The starting design was a helical minibinder of 94 residues, directed against a bacterial VOC domain-containing protein.

Target sequence: MSSTSERPAFGAAVFYRDPFAALDWLEKAFGFTRQFVVTSPDGKLCHSEMRFEDGYLMICGEWPGMPATSPASLEGKNTQSVHVQLKGGLDAHCERARAAGAKIVREPDDQFYGDRVYAACDPEGHLWSFGQTVREVSREEAEKASGLKIDGWI

Starting binder sequence: GIDEILRRAGFTPEQRETLEEALEYYGKEAVEQVKYLMRQNGETLTDEEFLERAHGWIMYFAEFDPAAMALLMMLSEEELREVLVEAVREALAQ

Here is the predicted structure of the unmutated complex.
């Protein structure tokens, strides 16, 4: 059994025009906490990681010519989005995000597979989705409710 | 070379070795990525455009190497530019 201090198999690096503002906003809006932040003596960001429960993210700045960038520098387009699974409190989490200025692009809603999900766009245009399992659903139940053919299951 | 720039910037021998090894590796990889993407996209870049993209790739790689990034961020803006130019120049020479 791996210890609870082991990193998860997946992590993401999310790139911002203003990573310091992003650290502040993500903490306020989504409840992520700073795991650690490394700054140079003159205040430049060297490295940052945020944490939510057992997961983590790197929060990175842009550099001219860099192959990764913020949606704010890519006409609002994302090449991926980050999903965060909550243990509970999804609706309250959505209202917290809204109050902090997130653009709620999908309101909390129950899905055929038993999760309740909402999606939000942050100030630089990054897309996030948040989910919470609210009902255990078998593959067979999900097929009946949705009319879809499902290979494999949760 | 890179070691001379870092020595002038006041880095210790250990810091210089750490950052020089990283920059030699990332400079080579950055140049290869820019060249690959130029071919993939059918692009022709000026020397200035090429350098900017190569510098960006080096900084992208450094995002995943906190020791190297910390050392890079100790440099002044002018010193950082100088060391990145040198890293790309050395990579292009081989």
């Amino acid at each position: 059994m791996s210890s609870t201090s082991e990193r998860p198999a997946f992590g993401a690096a999310v790139f911002y025009r203003d990573p310091f503002a992003a650290l502040d906003w993500l903490e306020k809006a989504f409840g992520f906490t700073r795991q650690f932040v490394v700054t140079s003596p003159d205040g430049k960001l060297c490295h940052s990681e945020m944490r939510f429960e057992d997961g983590y993210l790197m929060i990175c700045g842009e550099w001219p010519g860099m192959p990764a960038t913020s949606p704010a520098s890519l006409e609002g387009k994302n090449t991926q989005s980050v999903h965060v699974q909550l243990k509970g409190g999804l609706d309250a989490h959505c209202e917290r995000a809204r109050a902090a200025g997130a653009k709620i692009v999908r309101e909390p809603d129950d899905q055929f597979y038993g999760d309740r999900v909402y999606a939000a766009c942050d100030p630089e245009g990054h897309l996030w989705s948040f989910g919470q399992t609210v009902r255990e659903v078998s593959r067979e139940e999900a097929e009946k409710a949705s009319g879809l053919k499902i290979d494999g299951w949760i | 070379g890179i070691d001379e720039i870092l020595r002038r910037a006041g880095f210790t021998p250990e810091q210089r070795e750490t950052l020089e090894e990283a920059l030699e590796y990332y400079g080579k990889e950055a140049v290869e990525q820019v060249k690959y993407l130029m071919r993939q996209n059918g692009e022709t870049l000026t020397d200035e455009e090429f350098l900017e993209r190569a510098h960006g790739w080096i900084m992208y790689f450094a995002e995943f190497d906190p020791a190297a990034m910390a050392l890079l961020m100790m440099l002044s803006e002018e010193e950082l530019r100088e060391v990145l130019v040198e890293a790309v120049r050395e990579a292009l020479a081989q």

The binder's third helix lay across the target's strands and an adjoining loop. Binder Tyr60, Glu63 and Phe64 reached the strands, while Glu52, Trp57, Met59 and Tyr60 met the target loop from Trp63 to Ala68. From the fourth helix, Pro66, Met69 and Met73 covered target His47, Cys46 and Lys44, and Met73 joined Leu80 of the fifth helix against target Trp63.

Every structure and outcome here was computed, and none was measured in a laboratory. Each variant was compared with the parent sequence, meaning the best design up to that point.

## Variant 1: G56Q and E63N

Binder Gly56 grazed the target loop from Pro64 to Pro67, and Glu63 rested on target Cys60. For this pair, the model expected binding to fall sharply. No reliable placement of the binder emerged. Glutamine may have crowded the loop, although either replacement could have been responsible.

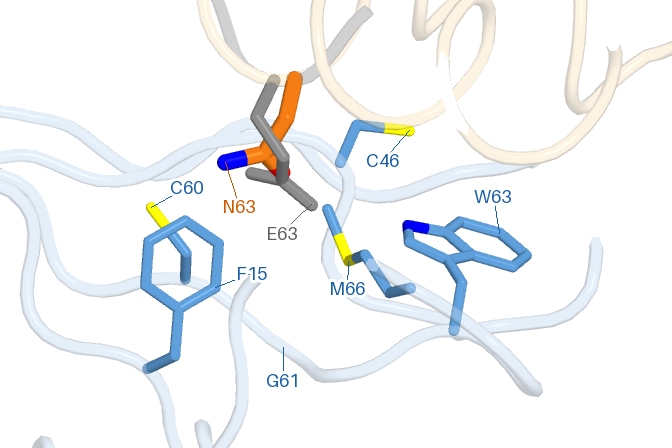
E63N near target Phe15, Cys60 and Trp63, with the old side chain gray, the new one orange and target residues blue. In every panel, a dashed line is a polar contact in that particular model; the text goes by what most predictions agree on, which may be fewer bonds.

## Variant 2: W57R and M73L

Binder Trp57 lay against target Pro67, and Met73 against target Lys44, Cys46 and Trp63. Together, the replacements appeared to compromise predicted binding severely. The contacts did not explain this, since all persisted and Leu73 added target Ser40. Arginine may have covered the proline less well than an aromatic ring, or branched leucine may have fitted worse than flexible methionine.

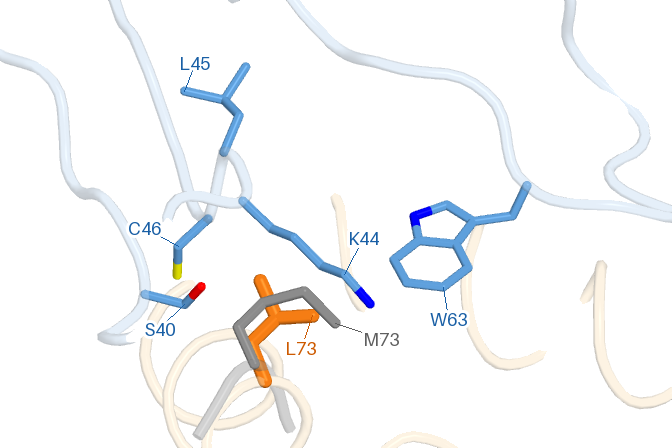
M73L beside target Ser40, Lys44, Cys46 and Trp63.

## Variant 3: F64R and A70T

Binder Phe64 covered target Ala13 and Met58, while Ala70 brushed target Cys46. This form was predicted to grip the target far less tightly. Arg64 kept Met58 but lost Ala13, even as Thr70 settled against Cys46 and the backbone of binder Glu63 gained a hydrogen bond to target His47. A charge on this nonpolar patch was a likely cost.

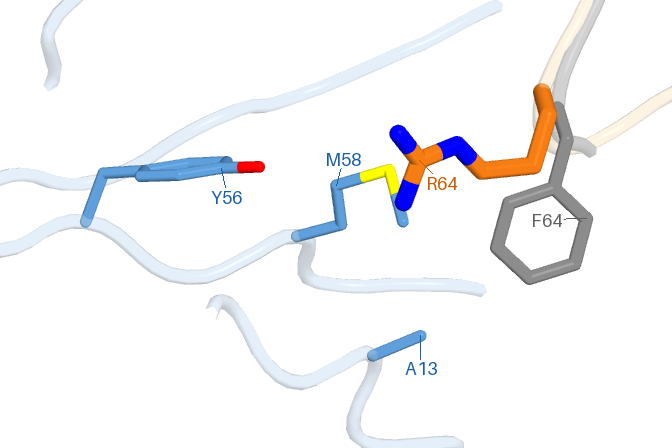
F64R beside target Ala13, Tyr56 and Met58.

## Variant 4: E63T and A70S

Binder Glu63 touched target Cys60, and Ala70 only skimmed target Cys46. Upon these replacements, the modelled complex formed more readily. Thr63 kept Cys60 and added target Phe15, while Ser70 made fuller contact with Cys46. Uncharged threonine, with its methyl group, plausibly suited this hydrophobic surface better than glutamate, though neither replacement was tested alone. Both were carried forward as the new parent sequence.

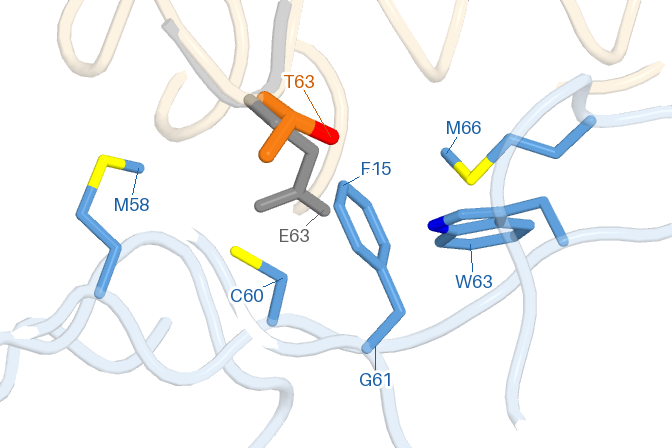
E63T among target Phe15, Met58, Cys60 and Trp63.

## Variant 5: E17R and P66I

Binder Glu17 had no lasting target contact, and Pro66 leaned on target His47. The model expected binding to hold. Arg17 stayed clear of the target and Ile66 still met His47, suggesting that one nonpolar side chain had simply stood in for another. Neither replacement was retained.

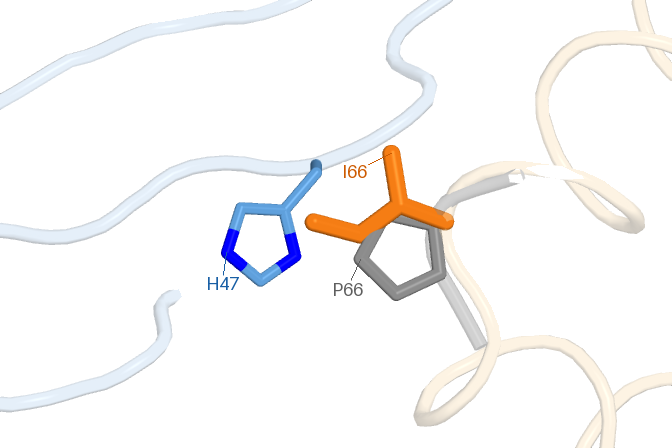
P66I beside target His47.

## Variant 6: M59P and F64T

Binder Met59 rested on target Trp63, and Phe64 on target Ala13 and Met58. In the prediction, the pair appeared to weaken binding greatly. Thr64 hardly reached Met58, and binder Glu52 lost target Pro64. Pro59 added target Met66, and binder His55, Glu77 and Leu84 engaged Trp63, His55 through a hydrogen bond. Losing the aromatic ring, or distorting the helix with proline, probably outweighed those gains.

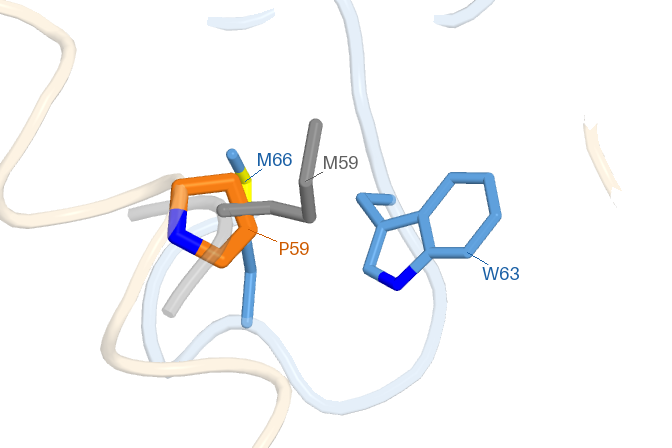
M59P beside target Trp63 and Met66.

## Variant 7: E52W and M73Q

Binder Glu52 touched target Pro64, while Met73 spanned target Lys44, Cys46 and Trp63. This form had a much weaker computed grip. Trp52 added target Gly65, and Gln73 hydrogen-bonded to the backbone of target Leu45 but lost Trp63. The polar bond may have been poor compensation for hydrophobic contact, though the bulky Trp52 could also have contributed.

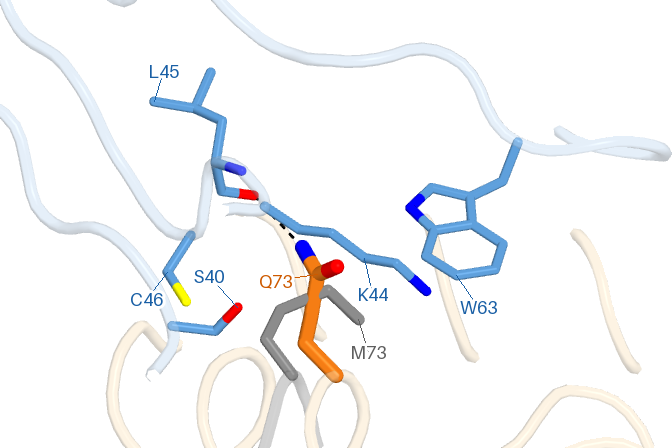
M73Q near target Lys44, Leu45, Cys46 and Trp63.

## Variant 8: G56I and S70L

Binder Gly56 lightly touched the target's Pro64 to Pro67 loop, and Ser70 sat against target Cys46. With both replaced, the complex was predicted to form far less readily. The model could not place the binder with confidence. Both positions had gained bulk where there was probably little room.

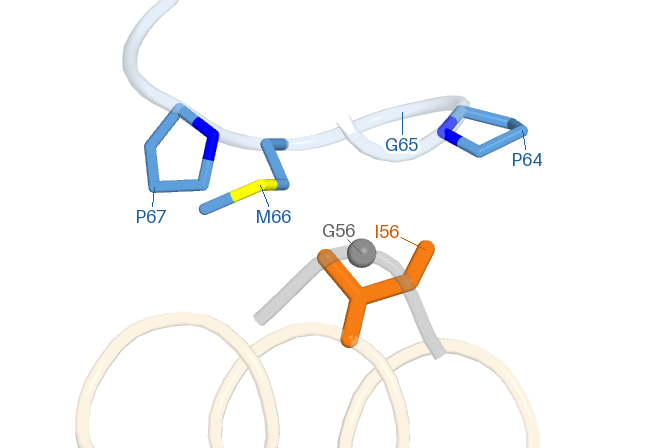
G56I beside target Pro64, Gly65, Met66 and Pro67.

## Variant 9: G56P and M69A

Binder Gly56 skirted the same target loop, and Met69 covered target Cys46. The model expected binding to drop steeply. Pro56 pressed against target Trp63, Gly65 and Met66, and binder Glu77 and Leu84 reached Trp63. However, Glu52 lost target Pro64, and Ala69 scarcely reached Cys46. Proline may have strained the helix while alanine left a gap.

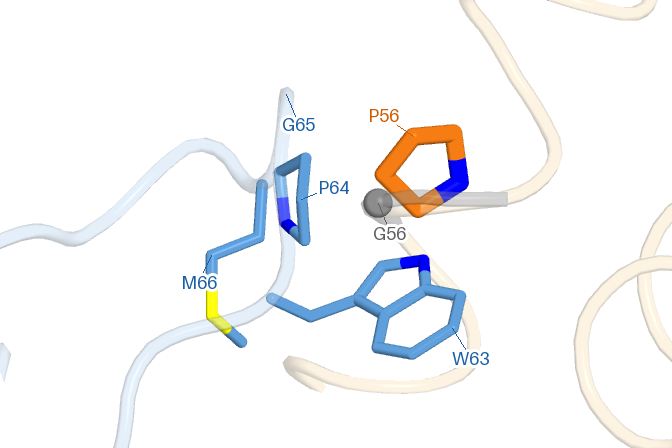
G56P beside target Trp63, Pro64, Gly65 and Met66.

## Variant 10: F64V and P66A

Binder Phe64 lay over target Ala13 and Met58, and Pro66 against target His47. These replacements appeared to reduce predicted binding. Ala66 kept His47, but Val64 held only Met58, and binder Ser70 lost target Cys46. Valine preserved the nonpolar chemistry but was probably too short to span the patch.

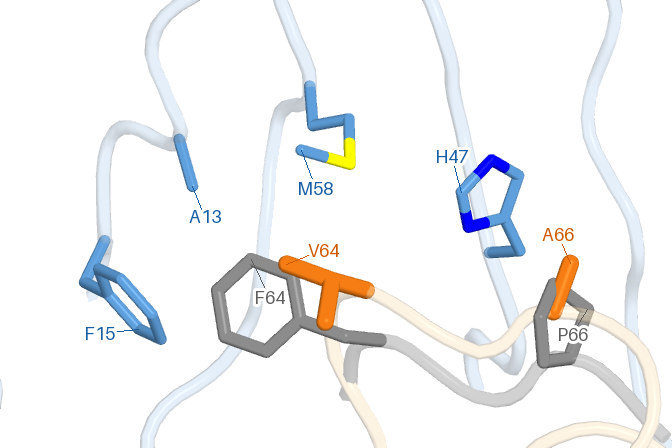
F64V and P66A near target Ala13, Phe15, His47 and Met58.

## Variant 11: Y60L and F64A

Binder Tyr60 touched target Phe15, Met66, Pro67 and Ala68, beside Phe64 on target Ala13 and Met58. The resulting binder gripped far less tightly in the model. Leu60 lost Ala68, and Ala64 made no persistent contact. Removing both rings likely left much of this hydrophobic surface uncovered.

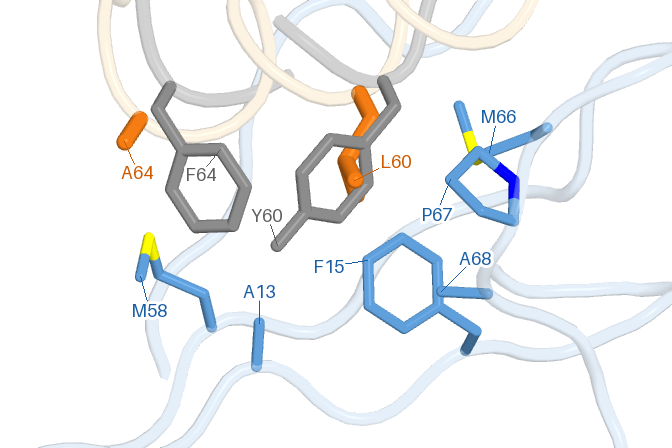
Y60L and F64A near target Ala13, Phe15, Met58, Met66, Pro67 and Ala68.

## Variant 12: M59H and M73Q

Binder Met59 and Met73 both met target Trp63, with Met73 also on target Lys44 and Cys46. After these replacements, the computed complex formed much less readily. No trustworthy binding arrangement was found. Making both side chains more polar may have removed the tryptophan's hydrophobic support.

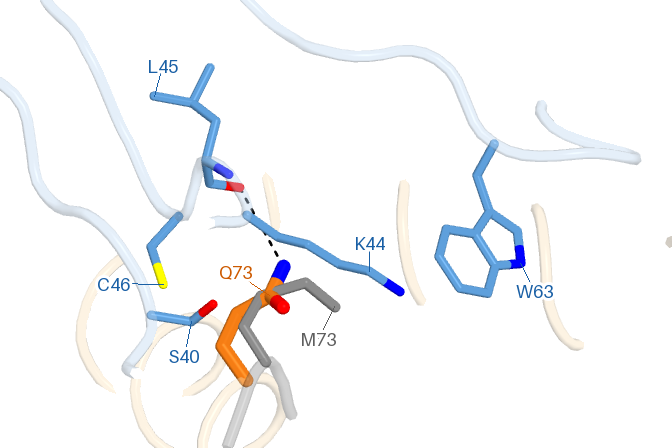
M73Q near target Ser40, Lys44, Cys46 and Trp63.

## Variant 13: H55G and P66I

Binder His55 had no stable target contact, and Pro66 rested on target His47. For this pair, the model expected binding to rise. Ile66 bridged target His47 and Phe36, Gly55 brushed target Trp63, and binder Leu84 came against that tryptophan. Because P66I had made little difference alongside E17R, removing the histidine may have let the binder settle closer, although H55G was never tested alone. Both replacements entered the parent sequence.

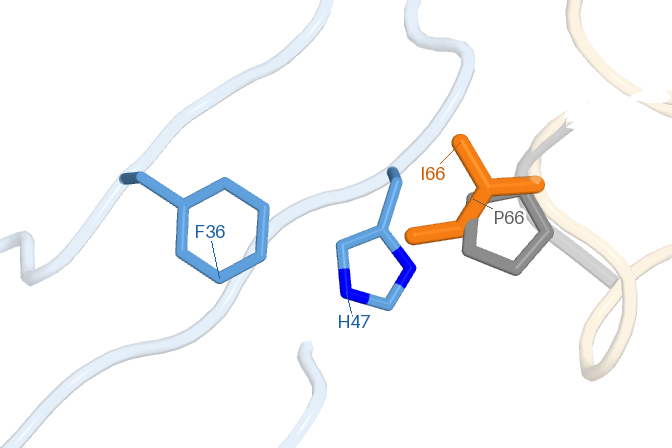
P66I beside target Phe36 and His47.

## Variant 14: M74H and R81M

Binder Met74 grazed target Pro41, and Arg81 grazed target Trp63. The pair appeared to impair modelled binding. His74 made fuller contact with Pro41, while Met81 remained at the fringe of Trp63, so the contacts offered no explanation.

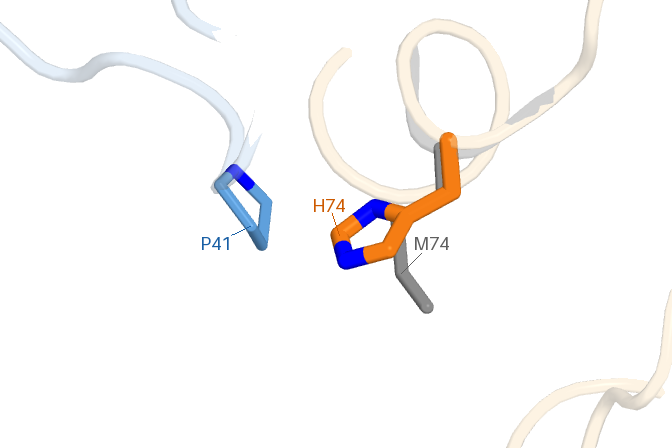
M74H beside target Pro41.

## Variant 15: M38Q and A67L

Neither binder Met38 nor Ala67 touched the target consistently. This form was predicted to grip about as tightly as the parent sequence. Gln38 and Leu67 also made no lasting contact, which probably explained the lack of effect. The parent sequence stayed.

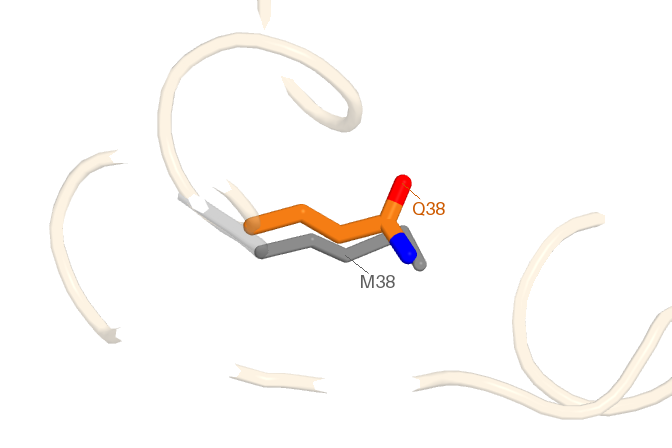
M38Q, with no target residue close enough to be drawn.

## Variant 16: V85A and E90Q

Binder Val85 and Glu90, in the fifth helix, had no regular target partners. With these replacements, the modelled complex formed about as readily. Ala85 and Gln90 likewise stayed off the target, apparently leaving the interface undisturbed, and neither was retained.

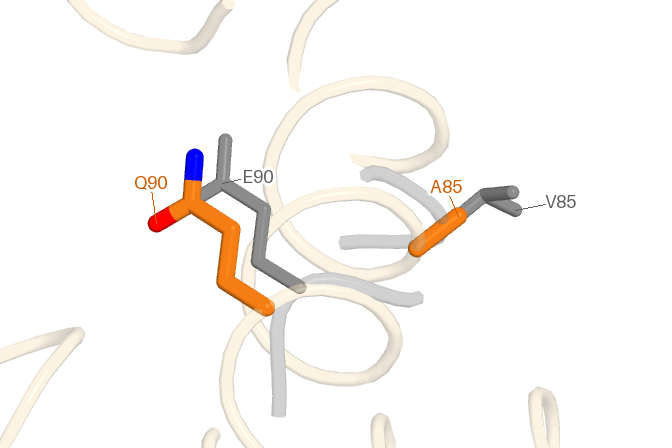
V85A and E90Q, with no target residue near enough to be drawn.

## The resulting design

The best design was variant 13, carrying H55G, E63T, P66I and A70S. Its predicted binding was far better than that of the starting design.

Final binder sequence: GIDEILRRAGFTPEQRETLEEALEYYGKEAVEQVKYLMRQNGETLTDEEFLERAGGWIMYFATFDIAAMSLLMMLSEEELREVLVEAVREALAQ

Its interface was modelled with confidence and included hydrogen bonds from the backbones of binder Met73 and Leu75 to target Lys44.

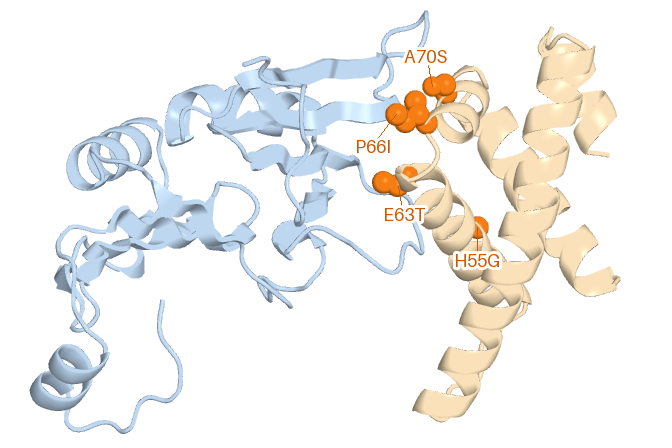
The final complex, with the target pale blue, the binder pale orange and side chains that differ from the start as orange spheres.

## What the target wanted

The predictions favored hydrophobic coverage of the target's strands and neighboring loops, though paired replacements made individual preferences tentative. The most consistent signal was for binder Phe64 over target Ala13 and Met58, since every variant with a smaller or charged residue there fared worse. Aromatic Tyr60 and Trp57 covered target Phe15 and the loop around Pro67. Uncharged Thr63 suited target Phe15 and Cys60, and nonpolar Ile66 suited target Phe36 and His47.

Long nonpolar side chains carried most of the rest: binder Met59, Leu80 and Leu84 against target Trp63, and Met69 and Met73 against target Cys46. Small residues were favored at binder positions 55, 56 and 70.

The predictions argued against bulk at positions 56 and 70, proline at 56 or 59, polar replacements for the interface methionines, and loss of the aromatic rings. Added contacts and hydrogen bonds did not rescue variants that gave up this hydrophobic fit.